# Mutating a minibinder against a putative cysteine synthase

The target is a putative cysteine synthase from Sinorhizobium fredii.

Target sequence: MLHTTVTQLIGQTPVMSIDVPGRNATLVLKIEKNNPGGSMKDRMARSMVIAALQDGRLPPGGTIVESSSGNTGTGLALAALEFGLRFIAVVDHHAAPDKIRMMRALGAEIRYVEGDFREDEVAVVERQRLAAQLGAQLPGALFMNQSDNPANPEGYTGLVDELVAQLPDGIDAFVGCVGTGGSMTGISQRLKRNNPAVRTIAVEPAGSIVFGKPGHPYYQSGTGTPAGDEVGKVLDYGCIDEGVQVTDTQAFETARYIARRKGLLVGGSTGGAIYKALEFIGAGKLTGTVVTTVADGGEKYLGTIFDEEWMAKRRLLDPAIAAQLDGWLFGKARAA

Starting binder sequence: SPEELFRQAYKYLLMGRFEEALKRLEEVVKENPDHPRALYNIALVHFWQGNTEKSIETFERAIEVDPSNVVYWAWLAFLLYRTGRPEEARKVLEEGLQRFPESERLKELLERLKKE

Computed backbone of the complex, before any changes:
């Protein structure tokens, strides 16, 4: 199809399979890094902006505001250009320079939160407070509020429709990362509407508080809810069969493994989801068609996950992870 | 039903499936040609598909049907300005401000026209 706008390139992403024949399973990767902004967040960003324009909350030529220095910010910058809006991205001093440059290249205005924060501290609460303040005080502005915006999960219904068309033999399980809860909720609700028996497993970083575990720092970006922040209000726990944690080492070593074995550069959260999907498959807990998303690309993590020195300094390297993955992919299931 | 068609159109809009949304909205207008919410959404879809003249015509129709909705006036002025018709945009904004003198949205658009 010949498209005329960048937001028309959002979605219709390919799938790739990794067969696990000794375990009676196929792991299917939905390649969401292929969206024009580089992540699945393009879908929810378009959805949130369209909803606000359609219902009149956002005037023509208005300003959208959001707390994000990552994938949501990139998606909103694309949507703002398409629909003739201004975009203010609220960030803190820990935002990666390349992520700021990307948003600026797409026309975003950058606003930094003020205050002294420790080098290892993330000012999520202050960013969200400033974003809400700007949305309320600037004329013609609207805080998108991804964590509490029903258009966020609604933006992922098309992803499921694509999966159903691409996998006509059915989907037995979905293993997805949980950040705000938008994609996990939108995908899981839609899948269960089609087939109530589908298993839905939410993956969060070890140290994330989404499923009630103690909070501590973690390196995985774009996923989880850190201590001191609130779980996204869009998250529907009722559509999630199981919540599990994945360590940074497990996630990042898996991302490195997939790059070397499959030539696919995936982000850290994807590595975590793949690790848990294969662990469940290897334990015989999941069979059949098991879907996860490649939420963003490993190209954004070349200076971290794919940098041996960066990993070593943080004690994140563990060659045993590759051996585990080999065992799950190529080993035989235990006799039942 | 017209409400079911609207719900279907809205879901298609959020997916970016504008042709499918438009089909449902046009069925609503076929049943009620003076349906302002359907006209509004049709006008938006035309704009998003690059059919700007048809978008302008549809917003003009929406204003005829429901002149009390300031959002339609703001969109019409914005589209006229964006397509190189600033005098017409100014007229729409001035007429709109007579009806909605407190509208910050219309005041802001008029300010932007003055800067240009």
């Amino acid at each position: 199809m010949l498209h005329t706008t960048v937001t028309q390139l959002i979605g219709q992403t390919p799938v790739m399979s990794i067969d696990v024949p000794g375990r009676n399973a196929t792991l299917v990767l939905k390649i969401e890094k292929n969206n024009p902004g580089g992540s699945m967040k393009d879908r929810m960003a378009r959805s949130m902006v369209i909803a606000a324009l359609q219902d009149g909350r956002l005037p023509p030529g208005g300003t959208i505001v959001e707390s994000s220095s990552g994938n949501t910010g990139t998606g909103l910058a694309l949507a703002a250009l398409e629909f003739g809006l201004r975009f203010i991205a609220v960030v803190d001093h820990h935002a990666a320079p390349d992520k700021i440059r990307m948003m600026r290249a797409l026309g975003a205005e950058i606003r930094y939160v003020e205050g002294d924060f420790r080098e290892d501290e993330v000012a999520v609460v202050e960013r969200q407070r400033l974003a809400a303040q700007l949305g309320a005080q600037l004329p013609g502005a609207l805080f998108m509020n991804q964590s509490d915006n029903p258009a966020n999960p609604e933006g992922y219904t098309g992803l499921v429709d694509e999966l159903v068309a691409q996998l006509p033999d059915g989907i037995d399980a979905f293993v997805g990362c949980v950040g705000t809860g938008g994609s996990m909720t939108g995908i899981s609700q839609r899948l269960k509407r089609n087939n109530p028996a589908v298993r839905t497993i939410a993956v969060e970083p070890a140290g994330s508080i989404v499923f009630g575990k103690p909070g501590h720092p973690y390196y995985q970006s774009g996923t989880g809810t850190p201590a001191g922040d609130e779980v996204g209000k869009v998250l529907d726990y009722g559509c999630i069969d199981e919540g599990v944690q994945v360590t940074d080492t497990q996630a990042f070593e898996t991302a490195r493994y997939i790059a070397r074995r499959k030539g696919l550069l995936v982000g850290g959260s994807t590595g975590g989801a793949i690790y848990k999907a294969l662990e469940f498959i290897g334990a015989g807990k999941l069979t059949g068609t098991v879907v996860t998303t490649v939420a963003d690309g490993g190209e954004k993590y070349l200076g971290t996950i794919f940098d041996e020195e960066w990993m070593a300094k943080r004690r994140l390297l563990d060659p045993a992870i590759a051996a585990q993955l080999d065992g799950w992919l190529f080993g035989k299931a235990r006799a039942a | 039903s017209p409400e079911e068609l609207f719900r279907q159109a809205y879901k298609y809009l959020l997916m970016g499936r504008f042709e499918e949304a438009l089909k449902r909205l046009e069925e609503v207008v076929k049943e009620n040609p003076d349906h302002p919410r359907a006209l509004y959404n049709i006008a938006l879809v035309h704009f998003w598909q690059g059919n700007t003249e048809k978008s302008i015509e549809t917003f003009e129709r929406a204003i005829e049907v429901d002149p009390s909705n300031v959002v339609y006036w703001a969109w019409l002025a914005f589209l006229l300005y964006r397509t190189g018709r600033p005098e017409e945009a100014r007229k729409v904004l001035e007429e709109g401000l007579q009806r909605f003198p407190e509208s910050e949205r219309l005041k802001e658009l008029l300010e932007r026209l003055k800067k240009e």

All structures here, and all judgments of whether a mutation strengthens, weakens or preserves binding, are computed rather than measured.

## Round 1: L44F/V71L

L44F/V71L leaves predicted binding about the same. In binder helix 3, Leu44 only grazes target Leu53 and Gln54, whereas the larger phenylalanine rests against both. Position 71, in helix 5, brushes target Gly56 with either side chain, and binder Phe78 gains contact with target Gly84. The added contact brings no net benefit, so the starting design remains the reference, the best design so far.

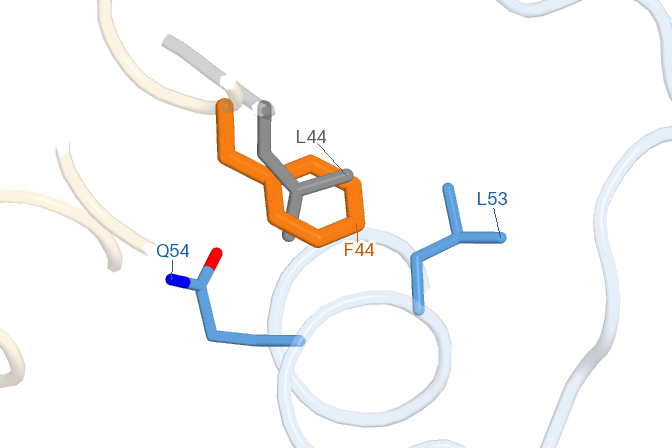
L44F beside target Leu53 and Gln54, with the old side chain gray, the new one orange and target residues blue. The close-ups each come from a single predicted structure, whose polar contacts are dashed; only those that persist from model to model count as bonds in the text.

## Round 2: V71L/R82Q

With V71L/R82Q, the modelled interaction gets slightly stronger. Leucine reaches farther than valine, adding a light touch on target Pro60 to the one on Gly56. Binder Gln82 gives up arginine's faint contact with target Gly84. A hydrocarbon side chain plausibly suits the proline ring, though neither mutation is tested alone. Both enter the reference.

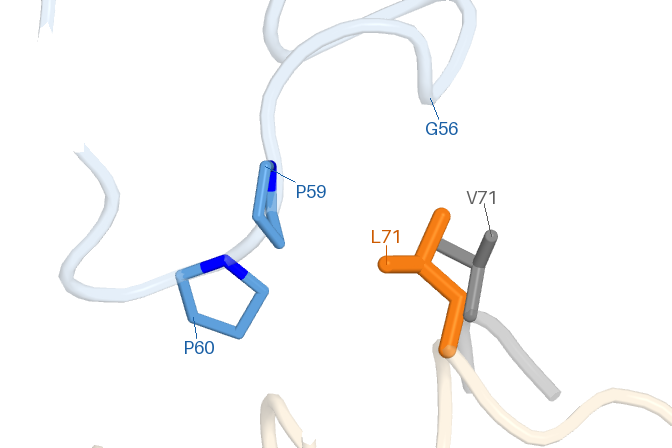
V71L with target Gly56, Pro59 and Pro60.

## Round 3: R7K/Q82R

R7K/Q82R is predicted to boost binding slightly. The binder's restored Arg82 skims target Leu81, Glu82 and Gly84, where glutamine had no lasting contact, and its positive charge may suit the glutamate. Position 7, in binder helix 1, has no stable partner before or after. This pair is carried forward.

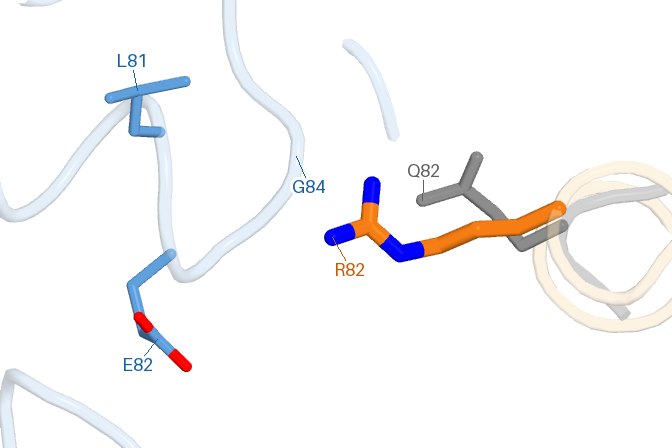
Q82R with target Leu81, Glu82 and Gly84.

## Round 4: K7Q

The predicted effect of K7Q is slightly negative. The binder loses a positive charge, but neither lysine nor glutamine steadily engages the target, so contacts do not explain the result. The reference keeps Lys7.

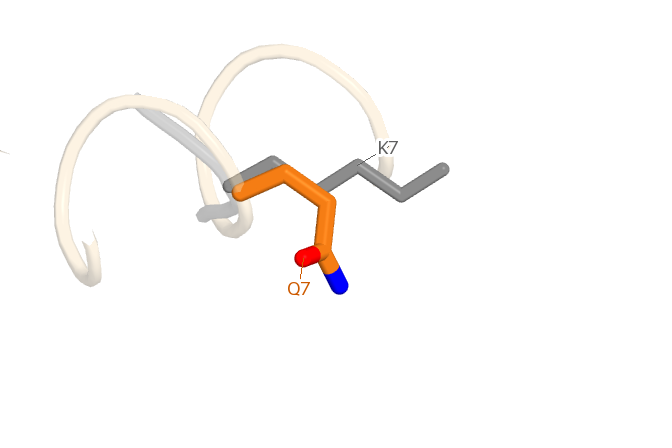
K7Q, with no target residue near enough to draw.

## Round 5: K7R/L13F

Predicted binding is much weaker with K7R/L13F. Binder Leu13, in helix 1, lightly touches target Ile50 and Gln54, while phenylalanine leans on Gln54 alone. Position 7 still has no partner. The ring may be too bulky for this spot, although its effect is not isolated. Neither mutation is kept.

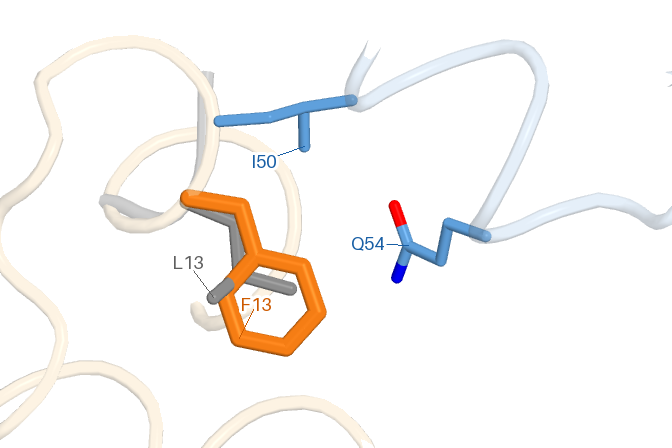
L13F with target Ile50 and Gln54.

## Round 6: K7R/R112Y

K7R/R112Y is disfavored by the calculation. Arg112, in binder helix 7, hydrogen-bonds to the backbone of target Gly61, whereas Tyr112 makes no steady contact, and neither does Arg7. Arginine's long, flexible side chain is well suited to reaching a backbone carbonyl, so losing that bond is a likely cost. The reference stands.

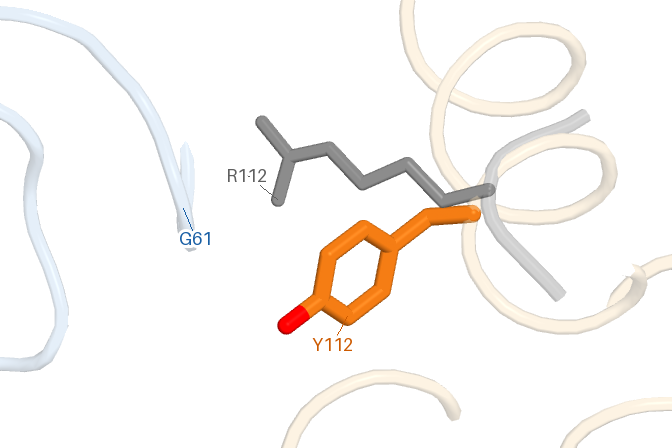
R112Y with target Gly61.

## Round 7: K7R/L44I

K7R/L44I is predicted to diminish binding greatly. Binder Ile44 loses leucine's light contacts with target Leu53 and Gln54, and position 7 remains unengaged. Such faint contacts hardly explain so large a drop. Isoleucine branches next to the backbone and may also fit helix 3 less comfortably. The pair is discarded.

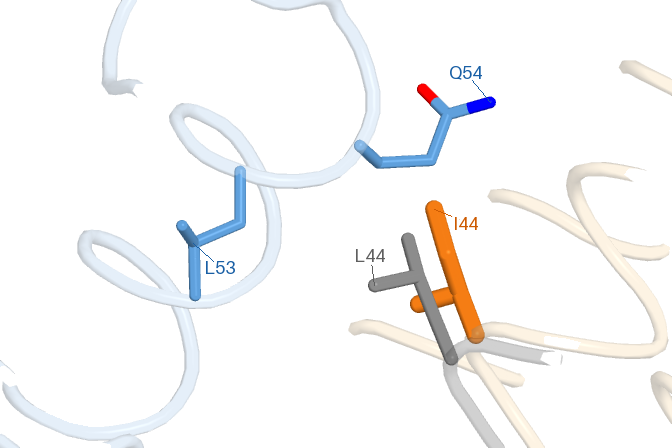
L44I with target Leu53 and Gln54.

## Round 8: K7R/N41D

The modelled interaction gets stronger with K7R/N41D. In binder helix 3, Asn41 both lies against target Gln54 and hydrogen-bonds to it. Aspartate retains only the bond, but its charged carboxylate may be a better acceptor for the glutamine amide. The gain comes even though binder Arg112 now sits near the similarly charged target Arg86.

Arg7 has no steady target contact, making Asp41 the likelier, though unproven, contributor. Both join the reference, which now differs from the start by N41D/V71L.

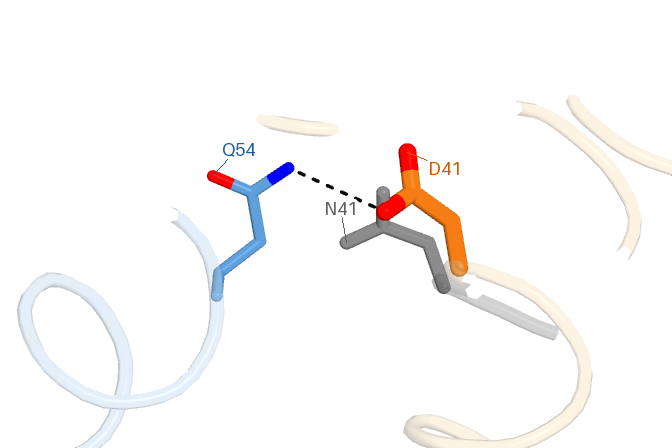
N41D with target Gln54.

## Round 9: R17K/D41N

R17K/D41N has a negative predicted effect. At binder loop position 17, lysine preserves arginine's salt bridge to target Asp161. Binder Asn41 touches target Gln54 but lacks aspartate's hydrogen bond. Binder Arg105 also loses its bond to the backbone of target Gly56, and binder Glu108 parts from target Pro139. Any of these losses could matter, and the reference is unchanged.

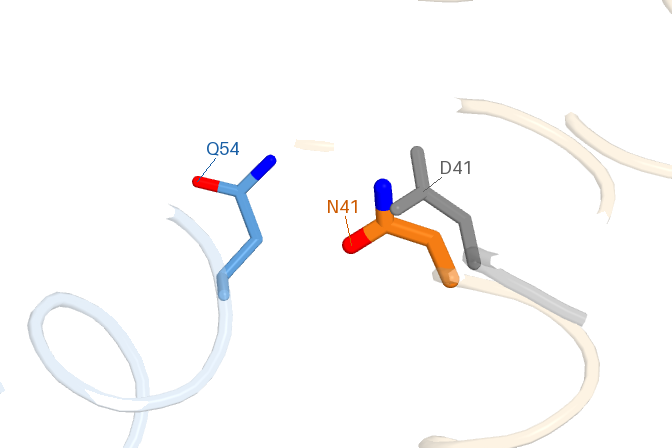
D41N with target Gln54.

## Round 10: K11A/D41N

Predicted binding holds roughly steady with K11A/D41N. This time binder Asn41 keeps the hydrogen bond to target Gln54, and binder Leu71 settles against target Gly56. Binder Lys11 forms a salt bridge with target Glu154 in the starting model but has no steady contact in the current reference, and alanine makes none either. Losing Asp41 therefore does not always bring a net penalty. The pair is not adopted.

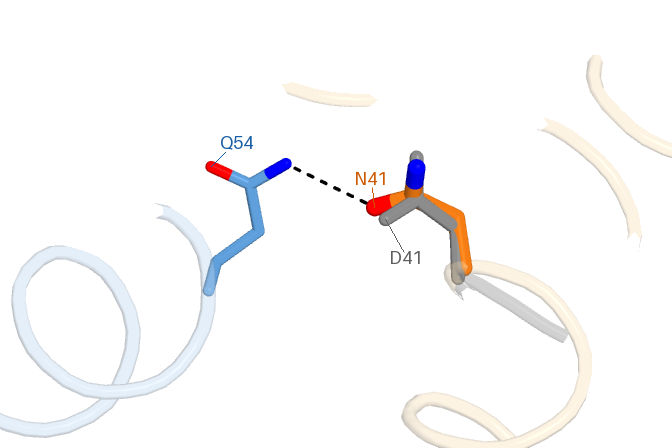
D41N beside target Gln54.

## Round 11: K23E/K30Q/D41N

With K23E/K30Q/D41N, the modelled interaction gets weaker. Positions 23 and 30, in binder helix 2, have no stable target contacts before or after, and Asn41 still bonds to target Gln54. Binder Leu71 gains contact with target Gly56, while binder Arg112 is no longer close to target Arg86. These contacts do not explain the decline, which might reflect the binder's more negative charge. The reference stays.

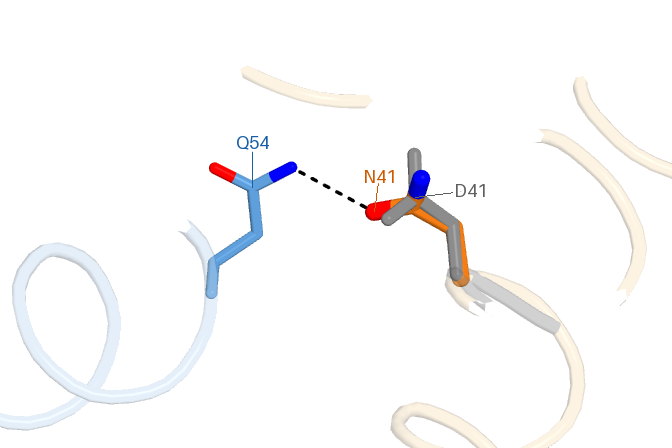
D41N and the target's Gln54.

## Round 12: D41Q

D41Q is predicted to diminish binding. The binder's new glutamine lies against target Gln54 without the hydrogen bond that aspartate made. This single mutation suggests that a short, charged acceptor suits the site better than a longer, neutral amide. Asp41 is retained.

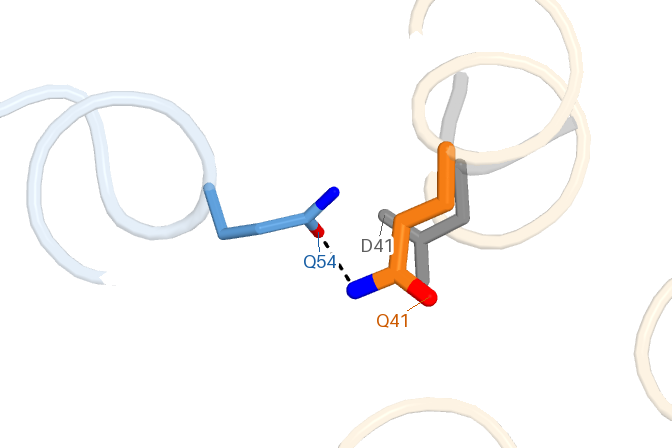
D41Q with target Gln54.

## Round 13: W48F

W48F is favored by the calculation. At this position in binder helix 3, both rings nestle against the hydrophobic patch of target Ile50, Leu53 and Phe83. Elsewhere, binder Glu108 loses contact with target Pro139, and binder Arg112 no longer sits near target Arg86.

With only one mutation, the credit belongs to Phe48. Its smaller, wholly nonpolar ring may fit the patch better, or allow a shift that eases repulsion between the arginines. This design becomes the reference.

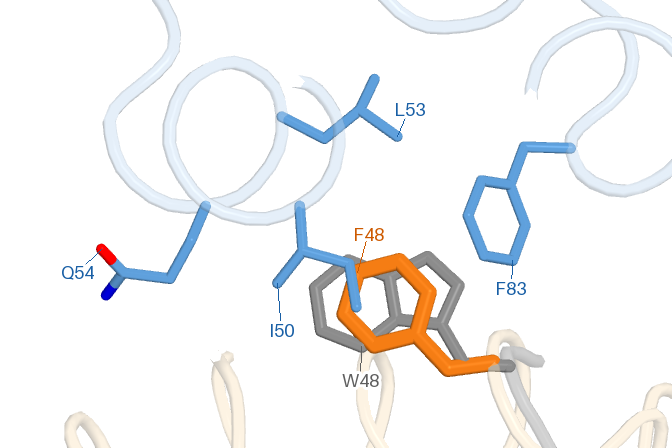
W48F with target Ile50, Leu53, Gln54 and Phe83.

## Round 14: D41N/F48W/R112Q

Predicted binding is far weaker with D41N/F48W/R112Q. Binder Asn41 and Trp48 keep the same target partners, but Gln112 loses arginine's bond to the backbone of target Gly61. Target Gln54 also loses its backbone hydrogen bond with binder Tyr40 and its contact with binder Leu44. The result fits a useful role for Arg112, though two accepted mutations are undone at the same time. Nothing is carried forward.

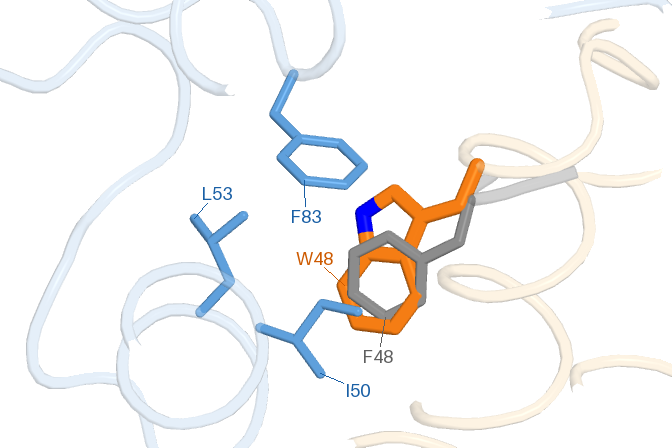
F48W with target Ile50, Leu53 and Phe83.

## Round 15: D41N/F47W/F48W

The calculation disfavors D41N/F47W/F48W. Binder Trp47 meets target Phe83 as phenylalanine did, and Trp48 covers the usual hydrophobic patch, so the larger rings find no new partners. Binder Asn41 now only grazes target Gln54. Backbone hydrogen bonds linking binder Tyr40 to target Gln54 and binder Gln49 to target Thr4 disappear, although binder Leu71 gains target Pro59. Adjacent tryptophans may disturb how helix 3 sits. The reference holds.

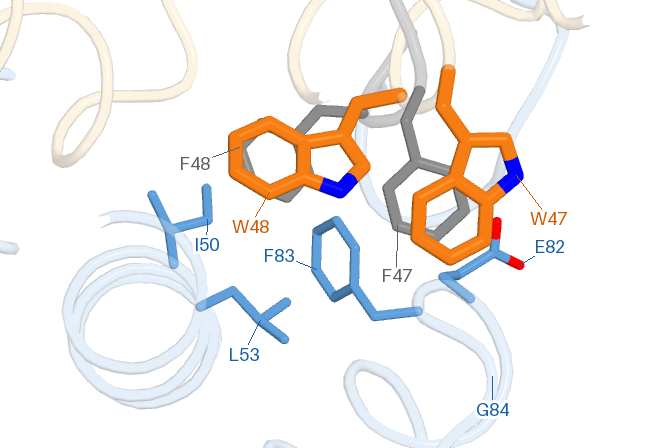
F48W and F47W with target Ile50, Leu53, Glu82, Phe83 and Gly84.

## Round 16: R7L/D41N/F48W

The predicted effect of R7L/D41N/F48W is strongly negative. Binder Leu7, like arginine, has no steady target contact, and Asn41 and Trp48 retain their positions' partners. Target Gln54 again loses its backbone bond with binder Tyr40 and its contact with binder Leu44. Any cost of a greasy residue at position 7 cannot be separated from the two reversions. All three are dropped.

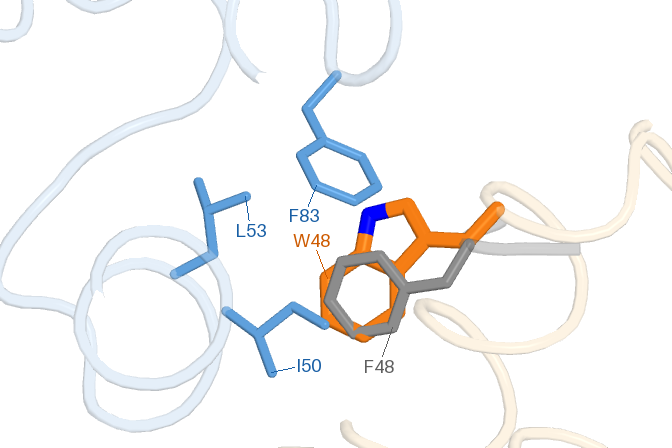
F48W beside target Ile50, Leu53 and Phe83.

## Round 17: R37Y/D41N/F48W

R37Y/D41N/F48W makes the modelled interaction much weaker. In binder helix 3, Tyr37 hydrogen-bonds to target Gln54, where arginine had no stable contact. Asn41 keeps its own bond to that glutamine, and Trp48 now touches it too. However, binder Leu14 loses target Ile50, and binder Tyr40 loses its bond to the Gln54 backbone. Crowding around one target residue may displace more useful contacts. The reference is kept.

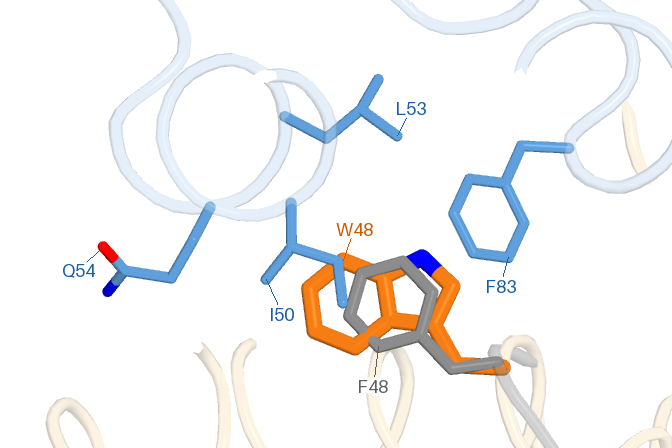
F48W with target Ile50, Leu53, Gln54 and Phe83.

## Round 18: L14Y/D41N/F48W

L14Y/D41N/F48W is heavily disfavored by the calculation. Leu14, in binder helix 1, fits among target Ser47, Ile50, Ala51 and Glu154. Tyrosine gives up Ser47 and Glu154 and hydrogen-bonds to target Gln54, which binder Asn41 still bonds to and Trp48 now touches.

Binder Lys11 approaches the like-charged target Arg190, while binder Glu19 and Glu108 gain contact with target Met1 and Pro139, respectively. These scattered changes suggest that the binder shifts to accommodate the larger rings. The mutations are not kept.

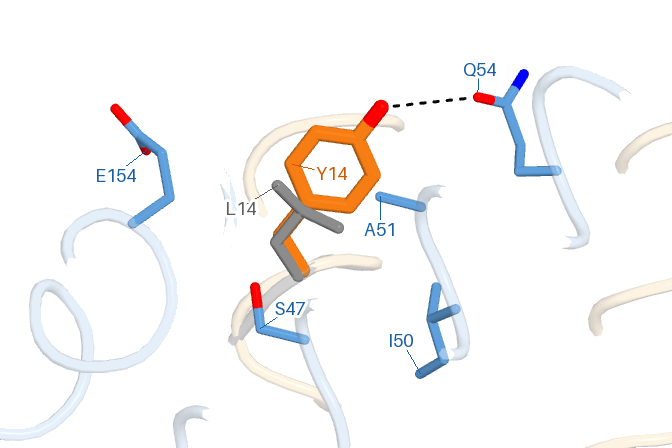
L14Y with target Ser47, Ile50, Ala51, Gln54 and Glu154.

## The final design: N41D/W48F/V71L

The best design overall is the reference from round 13. It carries N41D/W48F/V71L, with positions 7 and 82 back at their original arginines. Its predicted binding is much stronger than that of the starting design, and its interface is modelled with confidence.

Final binder sequence: SPEELFRQAYKYLLMGRFEEALKRLEEVVKENPDHPRALYDIALVHFFQGNTEKSIETFERAIEVDPSNVLYWAWLAFLLYRTGRPEEARKVLEEGLQRFPESERLKELLERLKKE

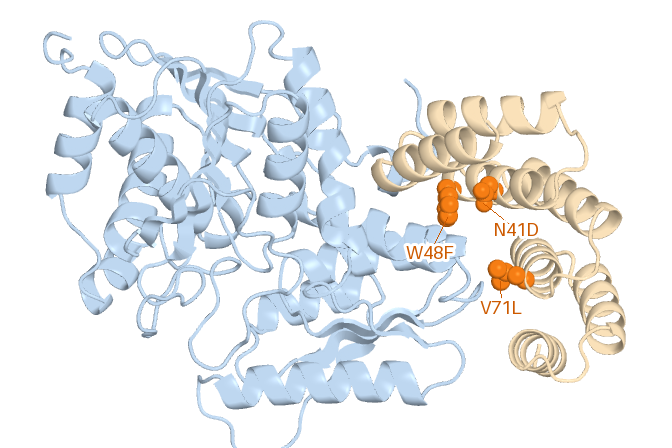
The whole final complex, with the target pale blue, the binder pale orange and the side chains that differ from the start as orange spheres.

## What this target wants from a binder

The predictions favor well-fitted nonpolar side chains over target Ile50, Leu53 and Phe83. Binder Leu14, Phe18, Phe47, Phe48 and Trp75 cover this patch, with phenylalanine preferred to tryptophan at 48. Nearby, binder Tyr10 and Leu44 flank target Gln54, and Tyr40 bonds to the backbone of target Leu53 and Gln54. A short hydrogen-bond acceptor suits binder position 41, where aspartate outperforms glutamine and, less certainly, asparagine.

Along the target loop from Pro59 to Gly61, the favored design places Ala74, Trp75, Phe78 and Arg105, with Arg112 as a long donor reaching the backbone. Binder Leu71 may help a little, but is never tested alone. Elsewhere, binder Met15 lies against target Thr157 and Gly158 and makes a backbone hydrogen bond with Arg46. Positive charges at binder Arg17 and Lys11 pair with target Asp161 and Glu154, respectively, though Lys11 appears dispensable.

The calculations disfavor designs with aromatic rings at binder positions 13, 14 or 37, isoleucine at 44, paired tryptophans at 47 and 48, or tyrosine or glutamine in place of Arg112, although each of these comes with other mutations. Extra contact with target Gln54 is no guarantee of improvement, and the predictions tend to favor side chains that fit while preserving their neighbors' hydrogen bonds.